# Design review: a nanobody against bacterial thioredoxin

The target was a bacterial thioredoxin, a small protein that reduces disulfides through a pair of active-site cysteines.

Target sequence: MPASDTPLDVNATDFDDIIQQASVPVLVDFWASWCGPCQAAAPEVAKLAKSNAGKALVLKVNTEQQQALAARYGVRSIPFFAVFKNGQIHWQQAGLMSAAQLNQALHS

Starting nanobody (VHH): QLQLVESGGGLVQAGGSLRLSCTASGSTYDAGWFRQGPGKEREFVAYIYWDGSSTYYADSVKGRFTISRDNAKNTLYLQMNSLKSEDTAVYYCAAPTPSNIFKAVWGKGTRVTVSS

Folding the sequences together gives this model.
Amino acid sequence: MPASDTPLDVNATDFDDIIQQASVPVLVDFWASWCGPCQAAAPEVAKLAKSNAGKALVLKVNTEQQQALAARYGVRSIPFFAVFKNGQIHWQQAGLMSAAQLNQALHS
Amino acid sequence: QLQLVESGGGLVQAGGSLRLSCTASGSTYDAGWFRQGPGKEREFVAYIYWDGSSTYYADSVKGRFTISRDNAKNTLYLQMNSLKSEDTAVYYCAAPTPSNIFKAVWGKGTRVTVSS
Repeated sequence: MPASDTPLDVNATDFDDIIQQASVPVLVDFWASWCGPCQAAAPEVAKLAKSNAGKALVLKVNTEQQQALAARYGVRSIPFFAVFKNGQIHWQQAGLMSAAQLNQALHS
Repeated sequence: QLQLVESGGGLVQAGGSLRLSCTASGSTYDAGWFRQGPGKEREFVAYIYWDGSSTYYADSVKGRFTISRDNAKNTLYLQMNSLKSEDTAVYYCAAPTPSNIFKAVWGKGTRVTVSS
């Protein structure tokens, strides 16, 4: 599983593969292009990915294109963030968040 | 089916103001304003949460534009002050589909032309 210093845009298949096989925590940003707060979150998510390169993975799921995946996790408001550890959801929250808040969730 | 209708566009001189309205056929959740200038892709302008508690703006309009809503009237507003020629565009409102919050419903747009 390659470490990355940038967020990875994923489809449902890649999402499932990464969550199942990752040996590090995975933060997921569920977003949509029409969502203004999601655009404000993008630079914070990028900071998170850069500061956690090799220590965590950061994924982006475009909910306009991955509606079934978003529905599977009960996403009802965006941006929505979830942290997975060992293939299971560990933490989740809707709403705009800073890189520091997301980093705290990754380490919780 | 949720329908959105924008109004309030027109011709205005640079430095002037306009107020756009977007009337929805029913209740909406979060909502926003977008615009598309000549030969450009549609871009985000402003966003407001369903309860009016939080707003967010594109950098190009911060301090000049204000988004607001009146949920009793199912209406979204965009107050545009200190208009510039770069603000010339068709302005669209958008809101999530009530049955599928991941898909947006778009209005047909209202044209704003800012003359120098």

The site comprised the target's Trp34–Pro37 segment, the helical region around Gln67 and Ala70, the Val75–Pro79 loop, and Gly95 and Leu96. Initially, binder Phe34, Tyr47, Pro96, Ala104 and Trp106 surrounded target Trp34, while binder Phe102 lay against the helical region. Numbering is sequential along each chain and follows no antibody scheme. All structures and outcomes were computed, not measured.

## Round 1: Tyr47→Arg

The binder was modified through Tyr47→Arg, and its predicted affinity fell. The tyrosine had rested against target Trp34, Cys35, Gly36 and Pro37, whereas the arginine variant could not be placed reliably. A flexible, charged side chain was probably a poor replacement for a ring on this largely nonpolar patch. The starting design remained the incumbent.

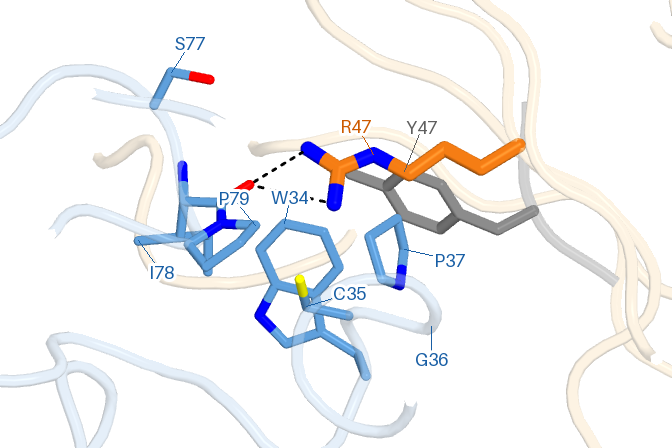
Tyr47→Arg near target Trp34–Pro37 and Ser77–Pro79, with the old side chain gray, the new one orange and target residues blue. Dashes in these pictures mark polar contacts in a single prediction; only those that persist from model to model count as bonds in the text.

## Round 2: Ile101→Pro/Lys103→Ala

Given Ile101→Pro/Lys103→Ala, predicted binding rose sharply. Proline kept isoleucine's contact with target Arg76, while alanine only grazed target Gln67, where lysine had packed. Elsewhere, binder Tyr29 gained contact with target Arg76, and binder Asp30 packed against and hydrogen-bonded to target Ser77. Proline may have stiffened the binder loop in a useful shape, although this round did not separate the substitutions. Both were carried forward.

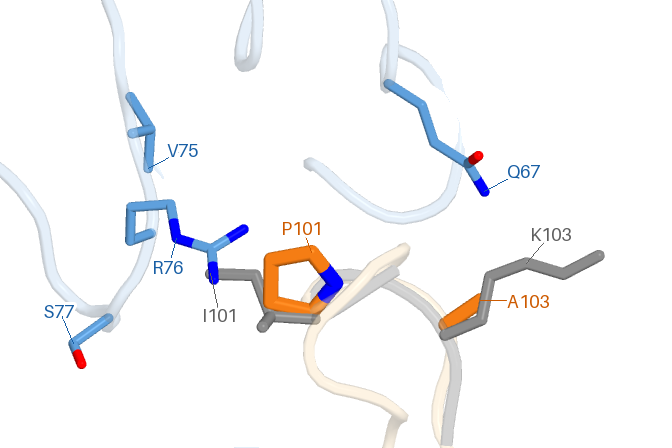
Ile101→Pro/Lys103→Ala with target Gln67, Val75, Arg76 and Ser77.

## Round 3: Ala104→Pro

The binder was changed by Ala104→Pro, and weaker modelled binding followed. Both residues touched target Trp34, but binder Trp106 lost its contact there. Backbone hydrogen bonds from binder Pro98 to target Arg76 and binder Phe102 to target Trp34 also disappeared. Proline may have distorted the loop, outweighing gains such as a hydrogen bond from binder Tyr49 to the target Ile78 backbone. Ala104 stayed.

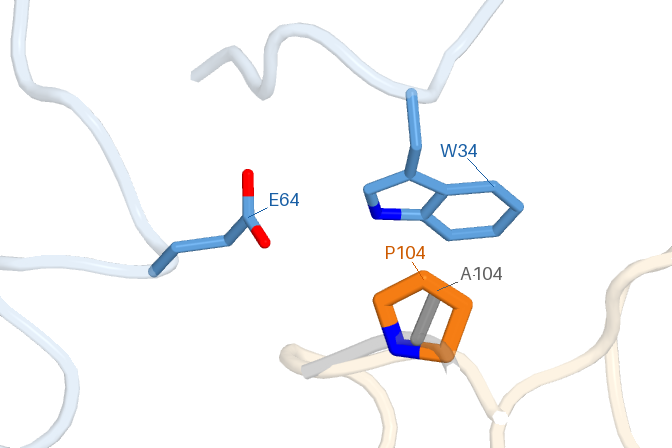
Ala104→Pro beside target Trp34 and Glu64.

## Round 4: Pro101→Ile/Ala103→Ser

Carrying Pro101→Ile/Ala103→Ser, the binder was predicted to bind far worse than the incumbent. Proline had leaned on target Arg76 and alanine had brushed target Gln67, but the variant had no dependable binding geometry. Lost loop rigidity was a plausible cause, though serine could have contributed. Neither substitution was kept.

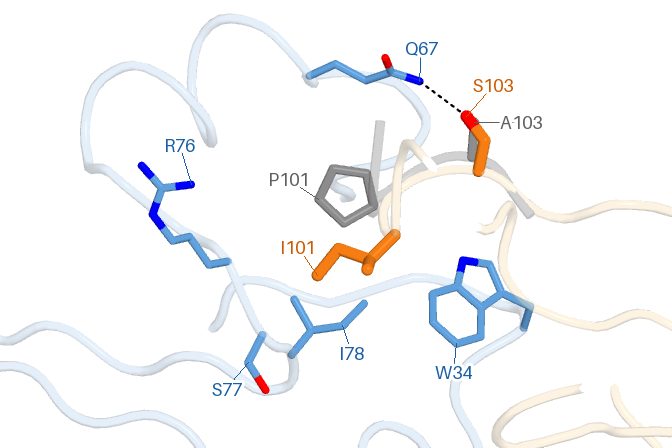
Pro101→Ile/Ala103→Ser with target Trp34, Gln67 and Arg76–Ile78.

## Round 5: Tyr29→Thr/Tyr49→Asn

The Tyr29→Thr/Tyr49→Asn mutant was classed as strongly affinity-reducing in the prediction. Binder Tyr29 had lain against target Arg76, and binder Tyr49 had just reached target Ile78 and Gly95. With both rings replaced, the binder's placement became uncertain, perhaps because short polar groups could not span the gap. Both tyrosines stayed.

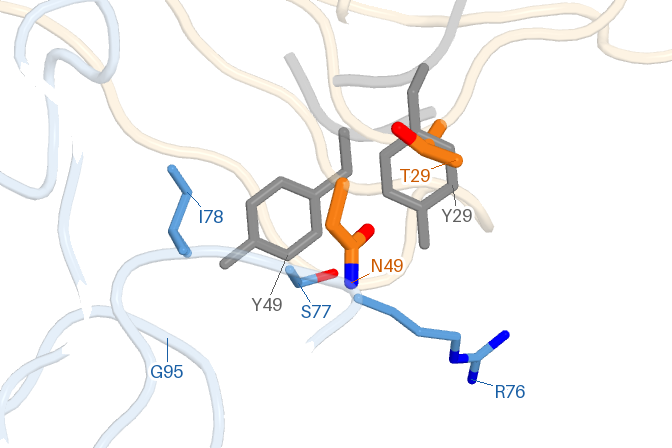
Tyr29→Thr/Tyr49→Asn near target Arg76–Ile78 and Gly95.

## Round 6: Pro96→Ala

Pro96→Ala seemed to help predicted binding. Alanine sat against target Trp34 as proline had, so the contacts did not explain the gain. A less constrained backbone may have let the loop settle around the tryptophan. This variant became the incumbent, carrying Ala96, Pro101 and Ala103.

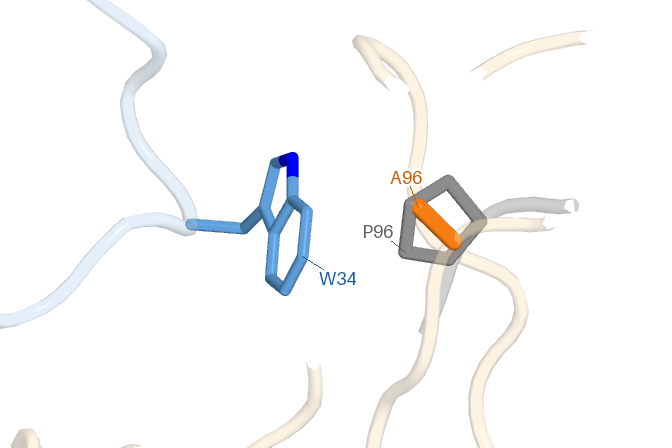
Pro96→Ala beside target Trp34.

## Round 7: Pro101→Ile

Modified through Pro101→Ile, the binder lost computed affinity. Isoleucine still met target Arg76, but binder Asp30 lost its hydrogen bond to target Ser77, and binder Tyr49 its packing there. Binder Tyr29 traded packing against target Arg76 for a hydrogen bond to that residue's backbone. This single reversion suggested that proline helped by positioning other parts of the interface, and it was retained.

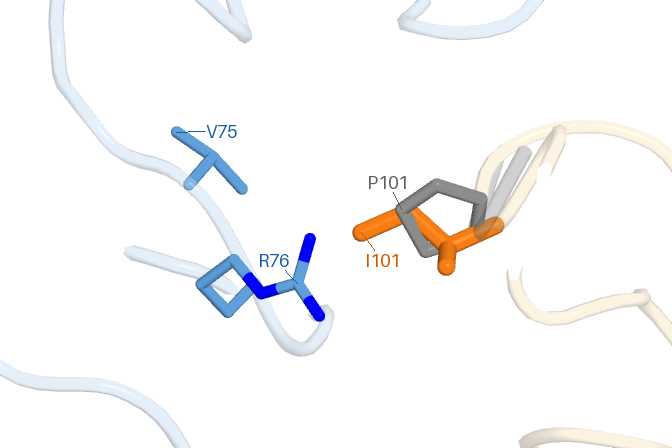
Pro101→Ile beside target Val75 and Arg76.

## Round 8: Asp30→Pro/Pro98→Lys

With Asp30→Pro/Pro98→Lys, expected binding dropped steeply. Binder position 30 gave up its hydrogen bond to target Ser77 and touched target Trp34 instead. Binder Lys98 made no lasting contact, whereas proline's backbone had bonded to target Arg76. Binder Tyr29 and Pro101 also left that arginine. New contacts from binder Trp50 to the same target loop apparently did not compensate, and the pair was dropped.

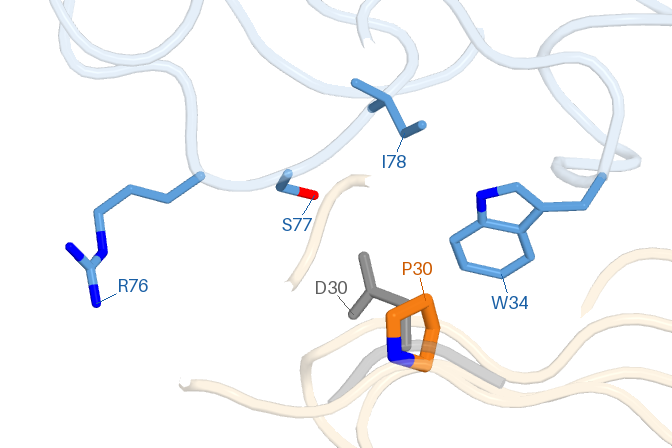
Asp30→Pro with target Trp34 and Arg76–Ile78.

## Round 9: Tyr29→Gln/Ala103→Arg

The change was Tyr29→Gln/Ala103→Arg, and the predicted result was impaired binding. Glutamine scarcely reached target Arg76, which also lost its hydrogen bond with the binder Pro98 backbone. Binder Arg103, like alanine, only skimmed target Trp34, Glu64 and Gln67. Aromatic rings pair well with arginine's flat, charged group, so losing tyrosine was a plausible but unisolated cause. The incumbent stood.

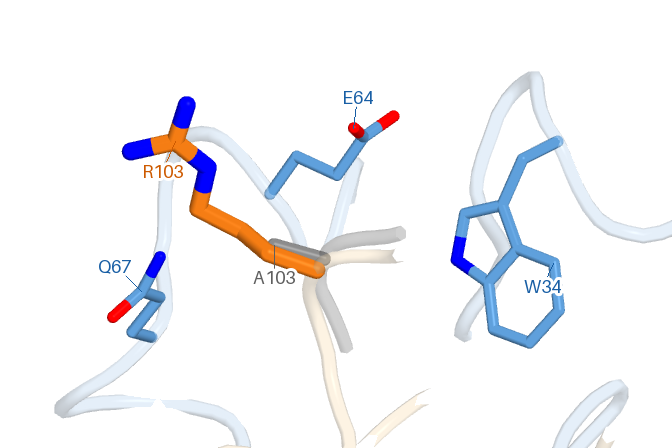
Ala103→Arg near target Trp34, Glu64 and Gln67.

## Round 10: Ala96→Val

Carrying Ala96→Val, the binder was modelled to bind much like the incumbent. Valine preserved the contact with target Trp34. Binder Phe102 lost its backbone hydrogen bond to that tryptophan but reached target Ala71, and binder Tyr56 reached target Gly36. These shifts may have cancelled out. Ala96 was kept.

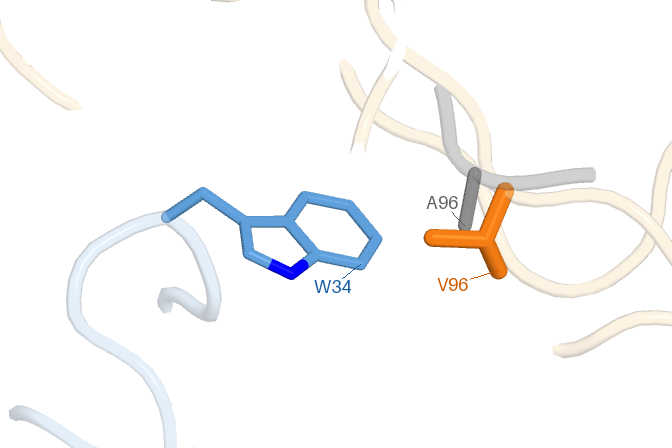
Ala96→Val beside target Trp34.

## Round 11: Ala95→Val/Asn100→Thr

The Ala95→Val/Asn100→Thr mutant was computed to be affinity-reducing. Valine gained a glancing contact with target Trp34, while threonine lost asparagine's faint one with target Gln67. The cost was probably indirect: binder Pro98 and Pro101 disengaged from target Arg76, which met binder Trp50 and Phe102 instead. Neither substitution went forward.

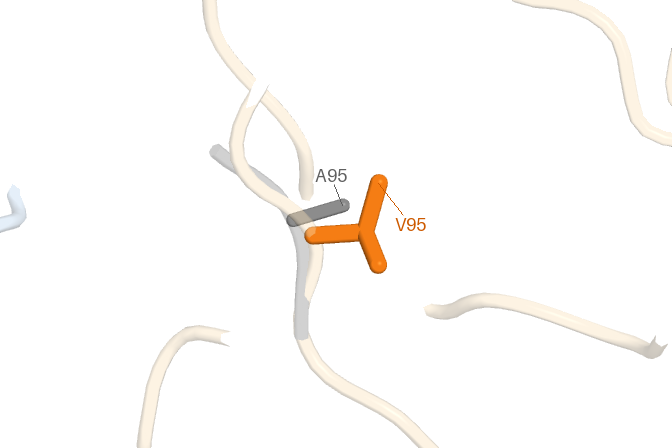
Ala95→Val, with no target residue near enough to be drawn.

## Round 12: Tyr49→Met/Tyr56→Ala

Tyr49→Met/Tyr56→Ala appeared to hurt predicted binding badly. In the incumbent, binder Tyr49 packed against target Ser77 and hydrogen-bonded to the target Ile78 backbone. Methionine, lacking a hydroxyl, merely brushed the serine. Binder Ala56 kept tyrosine's contact with target Pro37 but fell short of target Leu96. Either loss could have mattered, and both tyrosines stayed.

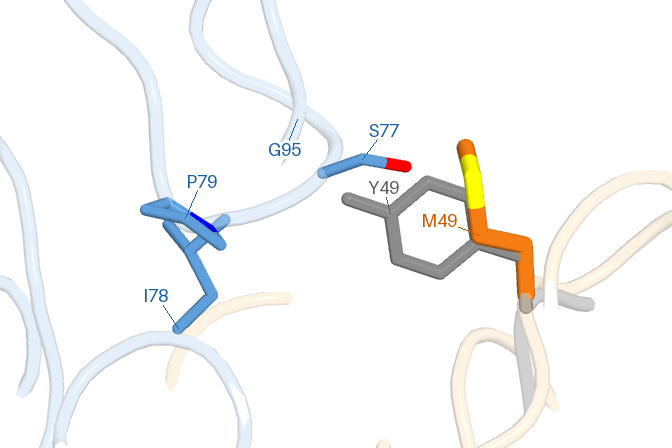
Tyr49→Met with target Ser77–Pro79 and Gly95.

## Round 13: Tyr49→His/Ala94→Gly

The binder was modified through Tyr49→His/Ala94→Gly, and its modelled affinity fell sharply. Histidine only grazed target Ser77 and Ile78, probably being too short to reproduce tyrosine's hydrogen bond. Glycine lost a marginal contact with target Trp34 and may have loosened the base of the binder loop. The bond from binder Pro98 to target Arg76 also vanished. The incumbent was unchanged.

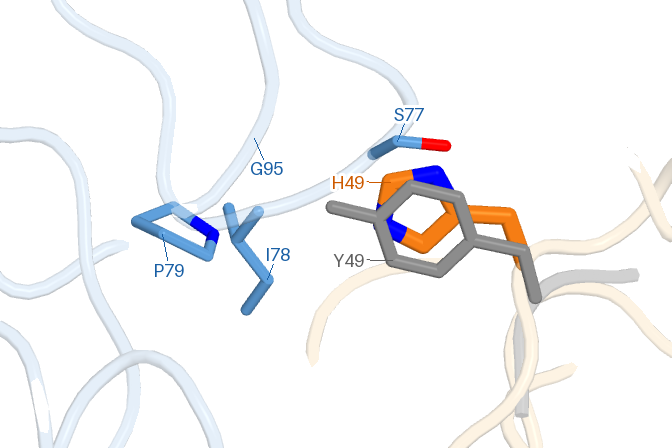
Tyr49→His with target Ser77–Pro79 and Gly95.

## Round 14: Phe102→Gly

Given Phe102→Gly, predicted binding dropped. The ring had nestled among target Thr63, Gln67, Ala70 and Val75. Glycine kept the backbone hydrogen bond to target Trp34 and added another to target Thr63, but binder Pro98 and Pro101 let go of target Arg76. Backbone bonding apparently could not replace the ring's packing, and glycine's flexibility may have added to the cost. Phe102 stayed.

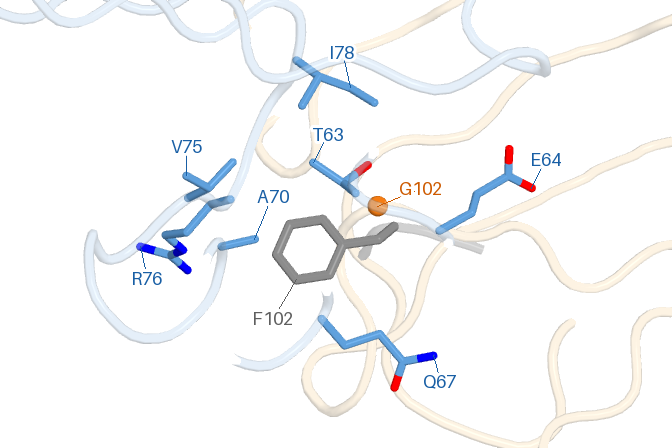
Phe102→Gly among target Thr63, Gln67, Ala70, Val75 and Arg76.

## Round 15: Tyr49→Ser/Phe102→Asp

The binder was changed by Tyr49→Ser/Phe102→Asp, and a large predicted impairment followed. Serine lost tyrosine's hold on target Ser77 and Ile78, although binder Tyr47 took up a hydrogen bond to the latter's backbone. Aspartate touched target Thr63 and Ala70 but not target Gln67 or Val75, and its backbone bond moved from target Trp34 to Thr63. Putting charge in this partly nonpolar patch probably compounded the loss of both rings. The pair was discarded.

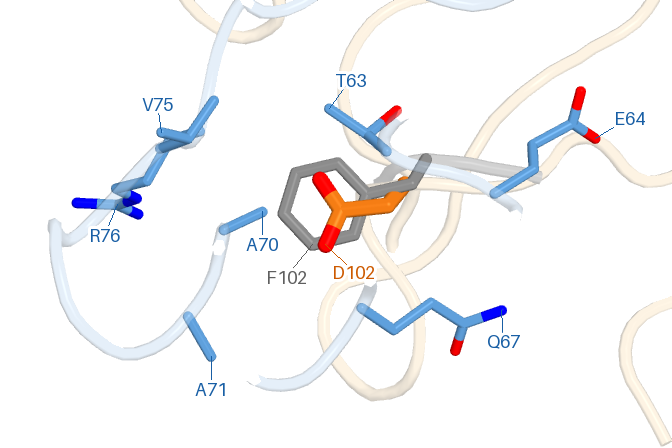
Phe102→Asp among target Thr63, Gln67, Ala70, Ala71 and Val75.

## Round 16: Ala96→Pro/Pro101→Ile

Carrying Ala96→Pro/Pro101→Ile, the binder was expected to bind far worse than the incumbent. The outgoing residues had contacted target Trp34 and Arg76, respectively, and the variant yielded no trustworthy complex. This agreed with rounds 6 and 7 and suggested that binder Ala103, the only remaining change from the start, could not sustain the gains alone. The incumbent held.

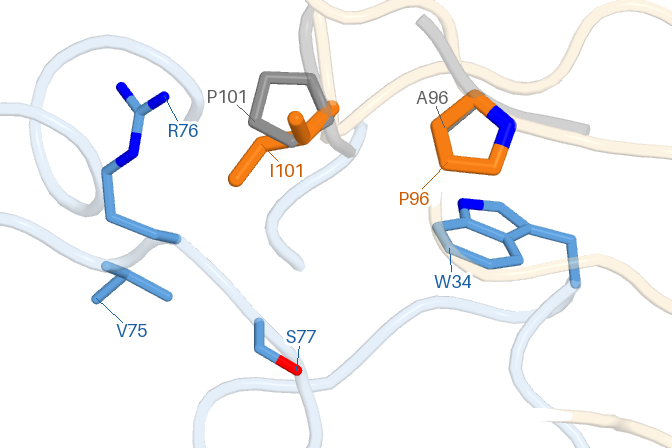
Ala96→Pro/Pro101→Ile with target Trp34 and Val75–Ser77.

## Round 17: Pro101→Ile/Ala104→Phe

The prediction classed Pro101→Ile/Ala104→Phe as strongly affinity-reducing. The new residues still met target Arg76 and Trp34, respectively, but binder Ala96 left the tryptophan and binder Pro98 lost its bond to the arginine. The decline exceeded that from Pro101→Ile alone, suggesting that phenylalanine crowded the space around target Trp34. Neither substitution was adopted.

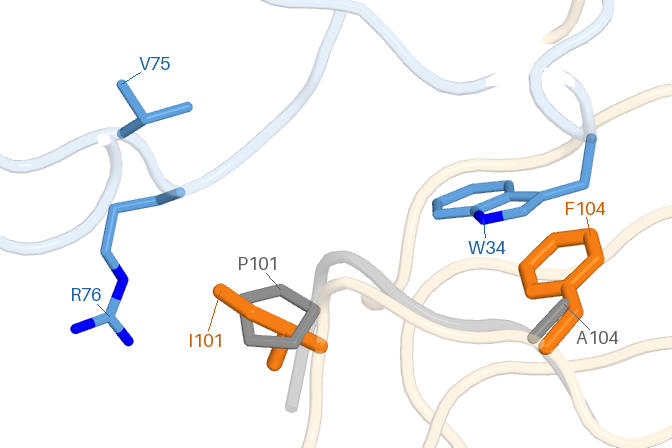
Pro101→Ile/Ala104→Phe with target Trp34, Val75 and Arg76.

## Round 18: Tyr56→Ile/Ala104→Leu

Tyr56→Ile/Ala104→Leu seemed to hurt computed binding severely. Tyrosine had bridged target Pro37 and Leu96, and alanine had fitted against target Trp34. The variant's placement was too uncertain to read contacts from. Shorter reach at binder position 56 and excess bulk at 104 were both possible causes, and the pair was rejected.

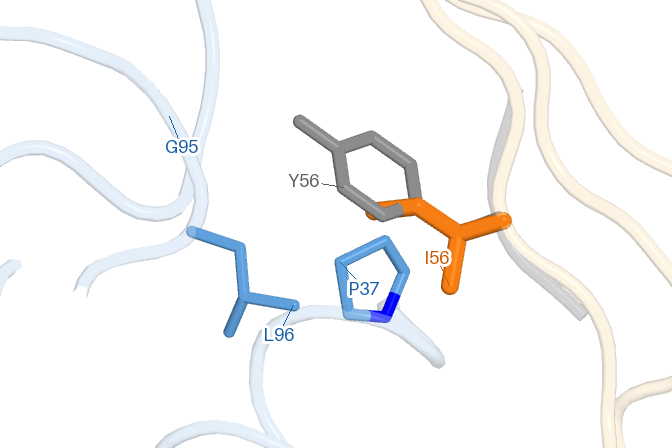
Tyr56→Ile near target Pro37, Gly95 and Leu96.

## The final design and what the target wants

The best design overall came from round 6 and carried Pro96→Ala/Ile101→Pro/Lys103→Ala. It was predicted to bind far better than the start, with a confidently modelled interface.

Final sequence: QLQLVESGGGLVQAGGSLRLSCTASGSTYDAGWFRQGPGKEREFVAYIYWDGSSTYYADSVKGRFTISRDNAKNTLYLQMNSLKSEDTAVYYCAAATPSNPFAAVWGKGTRVTVSS

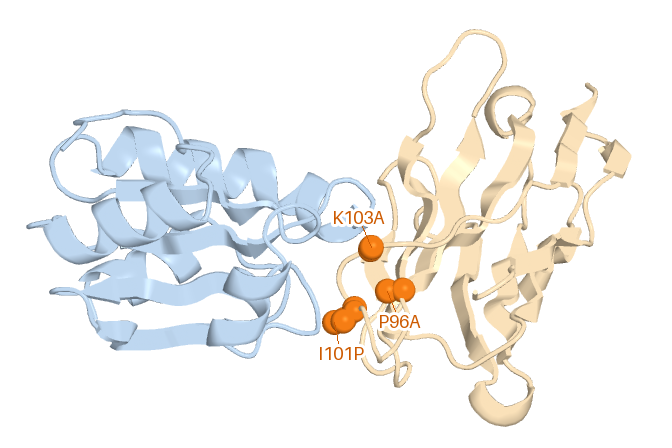
The final complex, with the target pale blue, the binder pale orange and the side chains that differ from the start as orange spheres.

The predictions favored enclosing target Trp34 with the binder aromatics Phe34, Tyr47 and Trp106, together with small residues: alanine or valine at 96 and alanine at 104. They also favored a phenylalanine at binder position 102 against target Thr63, Gln67, Ala70 and Val75, and a proline at binder position 101 against target Arg76.

Along the target's Arg76–Ile78 stretch, the favored binder offered the Tyr29 ring and hydrogen bonds from Asp30, the Tyr49 hydroxyl and the Pro98 backbone. Binder Tyr56 spanned target Pro37 and Leu96. These positions, like binder Ala103, were changed only in pairs, so their individual importance remained less certain.

In the binder, the predictions disfavored arginine at 47, proline at 96 or 104, isoleucine at 101 and loss of the ring at 102. They also disfavored every pair that replaced an interface tyrosine or put a bulky side chain at 104.